Q: A lone histidine sits among acidic loop residues at this site on a bacterial FHA domain-containing protein, and the binder is a nanobody.

The target sequence is: MRGRLIVQATQAVLPLPVGRSEVFIGREDPVSNVFPDIDLTDHGGDEGGVSRRHARIFVQGGQLYLEDLNSTNFTYVNQQKLTPGQPHPLSNGDEIRFGRVKLTFSM

The starting nanobody is: QVQLVESGGGLVQPGGRLRLSCAASGFSGPLRTVQWYRQSPGTERELVAAINNRIGVTDYGDSVKGRFTISRDNAKTTVYLEMNSLKPEDTATYYCSAVVRGKLYWGRGTQVTVSS

Folding the sequences together gives this model.
């Protein structure tokens, strides 16, 4: 997959891995051996209520999708709350919020 | 207190190469979220390269893709930008930035000048 998430508060760049069809988003928990592909721990994940396994981005039919993995504090795209387990298509410029952490998706 | 220090800039001819380094002081852990930006006078800063995550996922600006490579040392305390096939358009001040515990830090910049 291709693209990046940009943390709105800091403008930090979180690239999506090339050659992967699925990535997991959340905050890390070494005690439980949880290490997300997109790790929001250093980007306000604890304070913003990001779950350890919060969401995933995956490719299907050449399209990127975002799916909430039944997170505690929800996933929003352009201020619209996602239904857990229901893929939502991602477009360039989409505003994404995991709990209280805000990002922009850019291709 | 955390300070980012860039080094390795200088004057180089077109087609040449340079290696920039970025290291932190006041912080002894690995740098997981690092990006290089550049800025020429009268322009906005532009993303050059980024490296993130434990496994080192990378990203590049379109104008440098295929010519520049971002990497880290084994300890992940120093981040490098290897710049090959340099062009006059690459002339800029290059800044390292990193997020440490939710705060963005910037280095003071290192000048790269590509001129014959």
């Amino acid at each position: 997959m291709r693209g990046r998430l940009i943390v709105q508060a800091t403008q930090a760049v979180l690239p999506l891995p090339v050659g992967r069809s699925e990535v997991f988003i959340g905050r890390e928990d070494p005690v439980s051996n949880v290490f997300p592909d997109i790790d929001l721990t250093d980007h306000g994940g604890d304070e913003g209520g990001v779950s350890r396994r919060h969401a995933r981005i995956f490719v299907q039919g050449g399209q990127l999708y975002l799916e909430d993995l039944n997170s505690t504090n929800f996933t929003y795209v352009n201020q619209q709350k996602l239904t857990p387990g229901q893929p939502h298509p991602l477009s360039n410029g989409d505003e994404i919020r995991f709990g209280r952490v805000k990002l922009t998706f850019s291709m | 207190q955390v300070q980012l220090v860039e080094s390795g800039g200088g004057l180089v001819q077109p087609g040449g190469r340079l290696r920039l380094s970025c290291a932190a002081s006041g912080f002894s852990g690995p740098l997981r979220t690092v990006q290089w930006y550049r800025q020429s006078p009268g322009t906005e800063r532009e993303l050059v390269a980024a490296i993130n995550n434990r496994i080192g996922v990378t990203d590049y600006g379109d104008s440098v893709k295929g010519r520049f490579t971002i990497s880290r040392d084994n300890a992940k305390t120093t981040v490098y930008l290897e710049m090959n096939s340099l062009k006059p358009e690459d002339t800029a001040t290059y800044y390292c930035s990193a997020v440490v515990r939710g705060k963005l830090y910037w280095g003071r910049g290192t000048q790269v000048t590509v001129s014959s």

Numbering each chain sequentially, with no antibody scheme, how do the two meet?

A: That histidine, target H43, lies against binder T33 and V99. The nanobody's CDR2 and framework cover the target strand from Q11 to P15, while CDR1 reaches target E28. Every structure and outcome here is a prediction, and none rests on a binding measurement.

Q: Call the best design so far the parent sequence. What does V99K, in the binder's CDR3, do?

A: It gives a large predicted loss. V99 rests against target A12 and H43, whereas the lysine variant cannot be placed reliably. A long, charged side chain may fit poorly there, but there are no trustworthy contacts to confirm it.

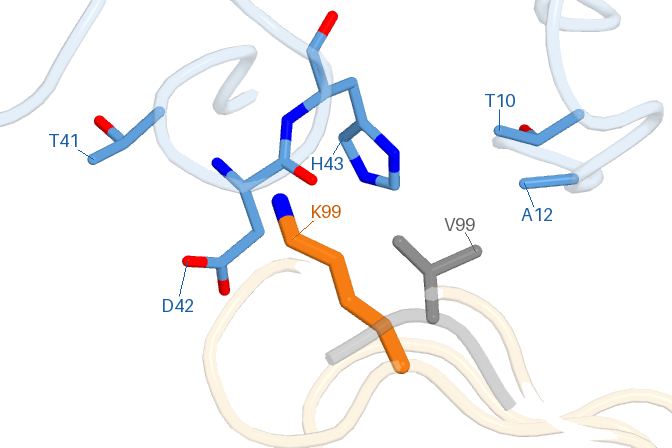
V99K overlaid on the parent's pose, with the old side chain gray, the new one orange, and target T10, A12, T41, D42 and H43 blue. Dashes in these pictures mark polar contacts in a single prediction; a bond that most other predictions lack is treated as absent in the text.

Q: And R32K, in CDR1?

A: A predicted gain, and this variant becomes the parent sequence. Arginine forms a salt bridge with target E28, while lysine only grazes E28 and D42. Binder Q35 gains packing against target V13, but the contacts do not clearly explain the improvement.

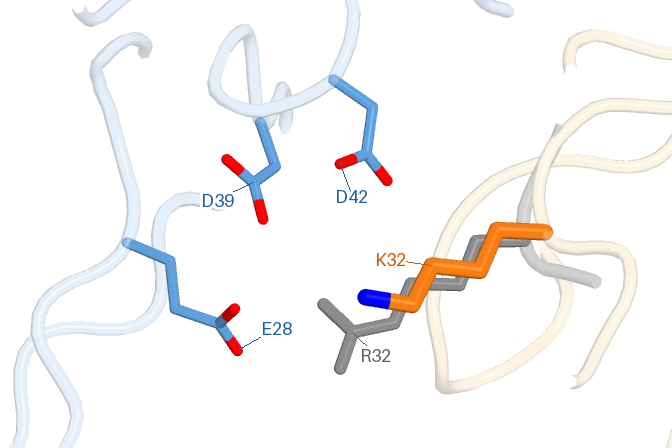
R32K beside target E28, D39 and D42.

Q: What about G102L, in CDR3?

A: The prediction is a loss. Glycine hardly reaches target T10 and D42; leucine lies against D42 and H43, and binder R54 gains salt bridges to target E28 and D39. Since the added contacts do not help, the loop may need glycine's flexibility.

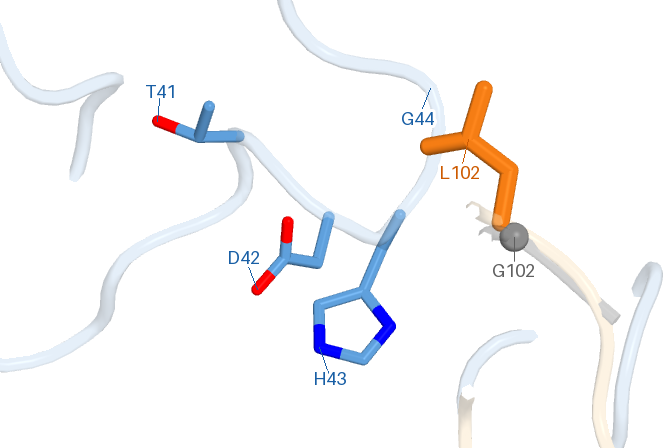
G102L with target T41, D42, H43 and G44.

Q: How does V99T fare?

A: It brings a predicted loss. Threonine keeps valine's contact with target H43 and adds D42, and binder R54 again gains salt bridges. However, binder N52 leaves target L14 and binder N53 loses its hydrogen bond to the target's D37 backbone, which may outweigh those additions.

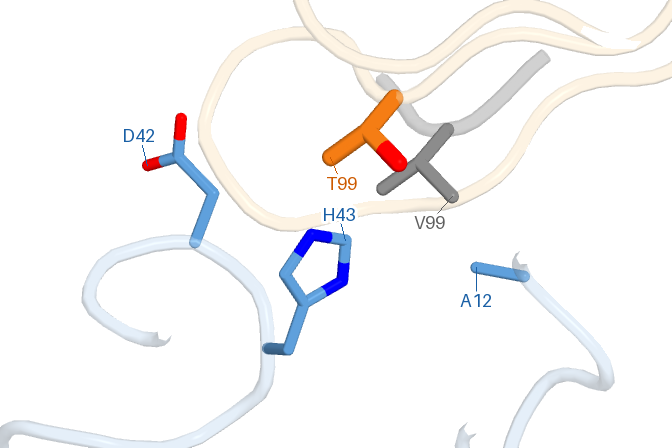
V99T near target A12, D42 and H43.

Q: What happens with N52L, in CDR2?

A: This is a predicted gain, and it joins R32K in the parent sequence. Both side chains cover target L14 and P15, but leucine probably suits that nonpolar surface better than an amide does. Binder I55 now meets target D37, while binder N53 gives up its hydrogen bond there.

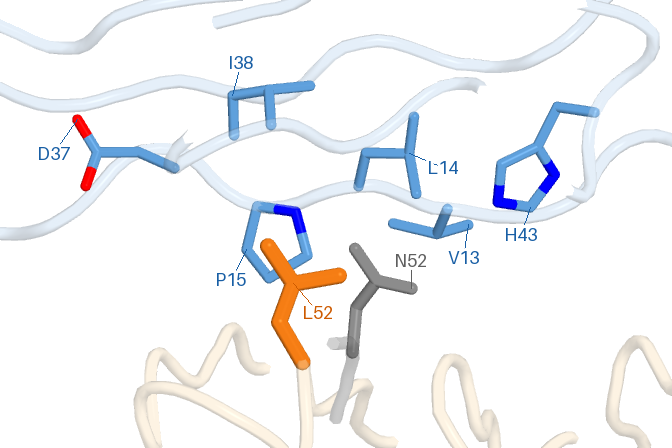
N52L among target V13, L14, P15, D37, I38 and H43.

Q: And I55H, in the same loop?

A: A large loss is predicted. Isoleucine leans on target D37, but the histidine variant has no dependable modelled position, so its contacts cannot tell us why.

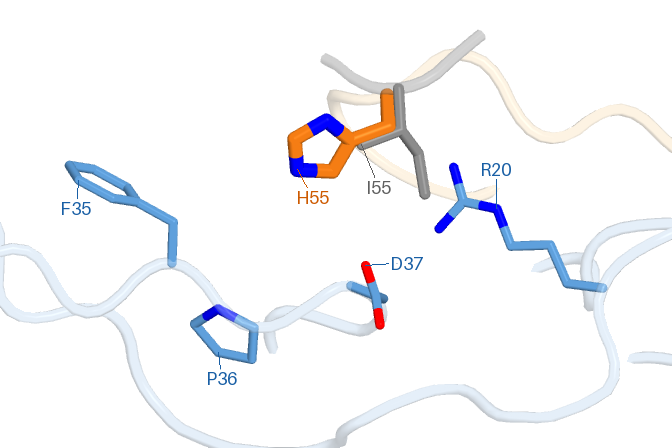
I55H overlaid on the parent's pose, with target R20, F35, P36 and D37.

Q: What if A50I in CDR2 comes together with V99H?

A: The pair produces a large predicted loss. I50 adds target P15 to alanine's contact with V13, and H99 touches target D42 and H43 as valine does. Despite new backbone hydrogen bonds elsewhere, binder T33 loses both its packing and its hydrogen bond with H43. Crowding is plausible, though neither change can be blamed alone.

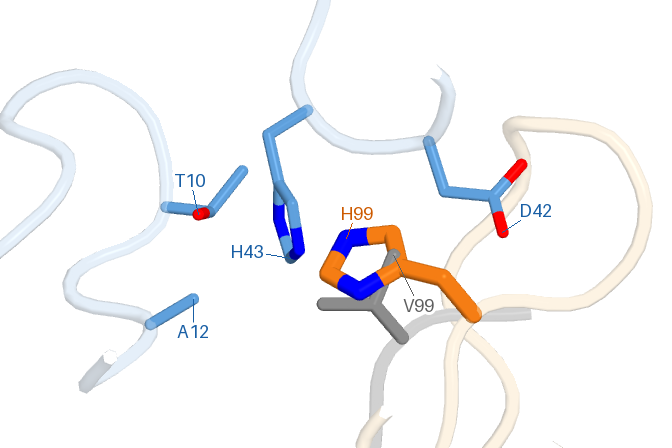
V99H with target T10, A12, D42 and H43.

Q: How about K32L?

A: That makes for a large predicted loss. In the current parent sequence, K32 forms salt bridges with target E28 and D42; leucine merely brushes D42, and binder I55 leaves target D37. This acidic patch appears to want a positive charge.

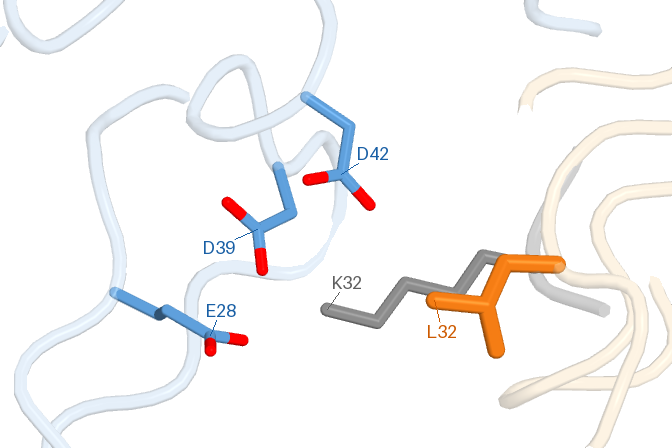
K32L beside target E28, D39 and D42.

Q: What does Q35Y, in CDR1, do?

A: It leads to a large predicted loss. Glutamine fits against target A12 and V13. Tyrosine touches V13 and hydrogen-bonds to its backbone, but the nanobody shifts. New contacts form elsewhere, while binder L47 and A50 leave V13 and binder T33 loses its bond to target H43. The ring seems too bulky for the original arrangement.

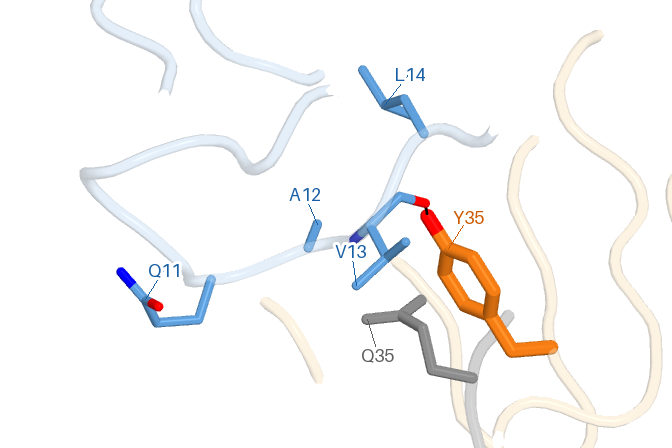
Q35Y along target Q11, A12, V13 and L14.

Q: And R54G in CDR2, combined with V99A?

A: Together they cause a large predicted loss. R54 lies on target F35 and hydrogen-bonds to the P36 backbone, whereas glycine only skims target E28 and D39. Alanine keeps little of valine's contact with target D42 and H43, and binder Q35, I55 and D59 also lose packing. Both changes strip contact, so their shares are unclear.

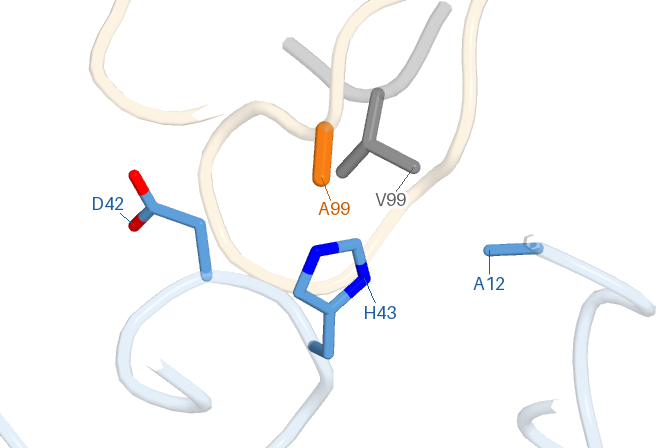
V99A near target A12, D42 and H43.

Q: What comes of L52G?

A: A predicted loss. Leucine's packing against target L14 and P15 dwindles to faint contact with V13 and P15, and binder I55 lets go of target D37. As with the asparagine comparison, this suggests that position 52 benefits from a substantial nonpolar side chain.

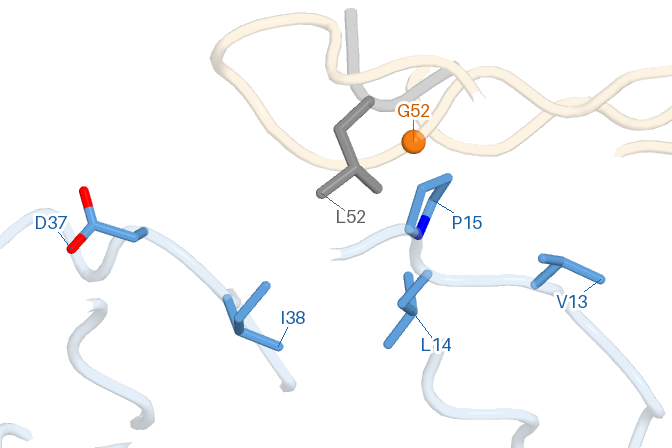
L52G among target V13, L14, P15, D37 and I38.

Q: How do V57A, in CDR2, and V99T do together?

A: They yield a predicted gain, and both enter the parent sequence. A57 keeps target P15 and P17 but drops L16, while T99 retains target D42 and H43. Binder R54 gains packing on target D39, as does binder I55 on target P17, though binder T33 loses its hydrogen bond to H43. V99T alone is a loss on an earlier parent, which points toward V57A, but the background differs and V57A never appears alone.

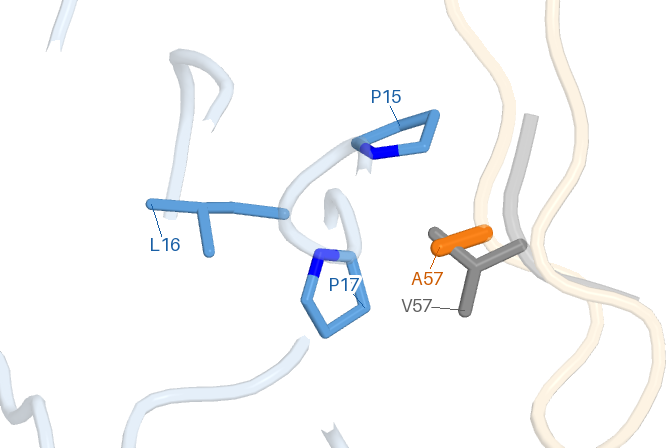
V57A beside target P15, L16 and P17.

Q: What about P30R, in CDR1?

A: The prediction is essentially unchanged, so the parent sequence keeps proline. Neither residue makes lasting contact with the target. Binder R54 loses its salt bridges to target E28 and D39, apparently at little cost.

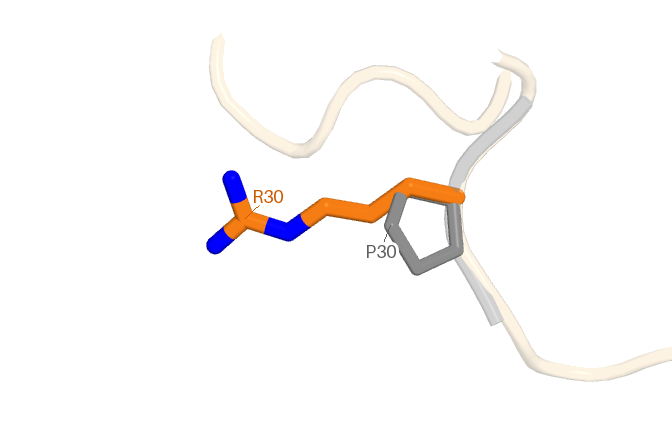
P30R, with no target residue near enough to show.

Q: And L104V, in CDR3?

A: It registers a predicted gain and is carried forward. Valine sits against target T10 just as leucine does. Binder T33 regains its hydrogen bond to target H43, and the backbone of binder R101 bonds to target D42. Binder K32 and T99 lose contact with D42, and binder R54 loses packing on target D39. The shorter side chain may let CDR3 settle differently.

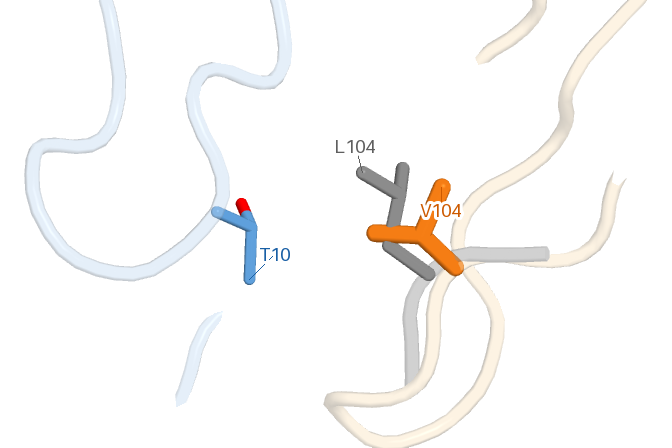
L104V next to target T10.

Q: How does I55F turn out?

A: As a large predicted loss. Phenylalanine keeps isoleucine's contacts with target P17 and D37 and adds R20 and V23, but binder Q35 loses target A12 and binder A50 loses target P15. Accommodating the ring may loosen the fit along the strand.

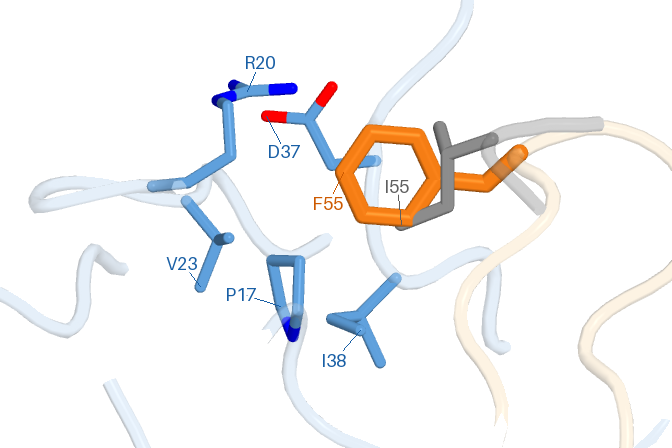
I55F among target P17, R20, V23, D37 and I38.

Q: What does T33I, in CDR1, do?

A: The result is a predicted loss. Threonine touches target L14 and H43 and hydrogen-bonds to the histidine; isoleucine, lacking a hydroxyl, keeps only L14. Binder K32 and R54 gain acidic contacts, but binder A50 and L52 lose packing along the strand. Both size and polarity probably matter here.

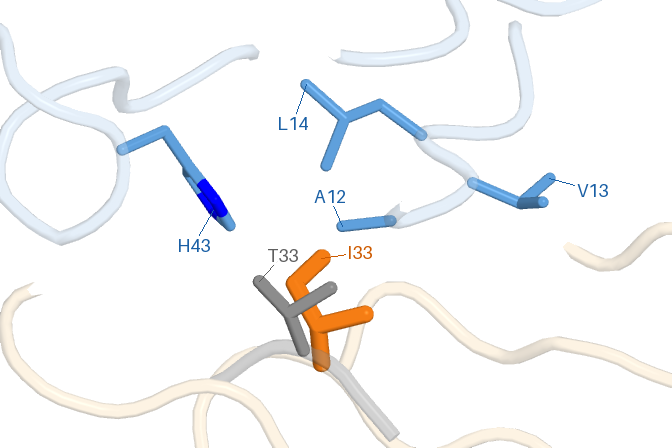
T33I with target A12, V13, L14 and H43.

Q: Which design comes out best overall?

A: The one carrying R32K, N52L, V57A, V99T and L104V. It shows a large predicted gain over the start, with a confidently modelled interface.

Its sequence is: QVQLVESGGGLVQPGGRLRLSCAASGFSGPLKTVQWYRQSPGTERELVAAILNRIGATDYGDSVKGRFTISRDNAKTTVYLEMNSLKPEDTATYYCSATVRGKVYWGRGTQVTVSS

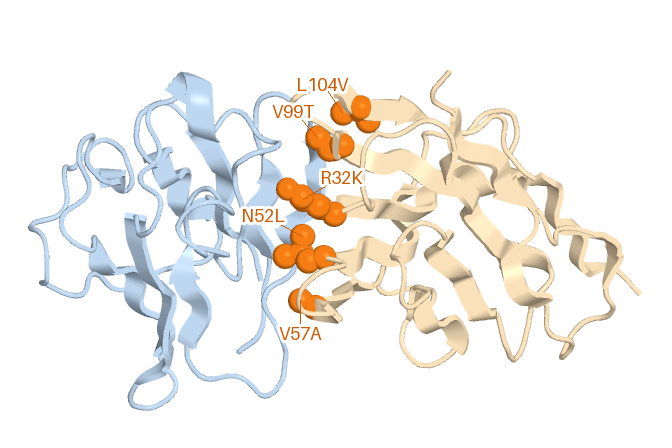
The whole final complex, with the target pale blue, the binder pale orange, and side chains that differ from the start as orange spheres.

Q: So what does this target want from a binder?

A: The predictions favor close, largely nonpolar coverage of target V13 to P17 by binder L47, A50, L52, I55 and A57. Alongside them, binder Q35 hydrogen-bonds to the strand's backbone and binder D59 pairs with target R4.

At target E28 and D39 they favor positive charge, supplied by binder K32 and R54, with lysine preferred to arginine at 32. Target H43 is best met by a small hydrogen-bonding residue at binder position 33 and a compact branched one, valine or threonine depending on context, at 99. Binder G102 offers its backbone to target D42, and binder V104 covers target T10.

They disfavor rings at binder positions 35 and 55, lysine at 99, leucine at 32 or 102, isoleucine at 33 and glycine at 52. Extra contacts from a bigger side chain are a poor guide here: the predictions favor keeping the target's strand and H43 engaged together.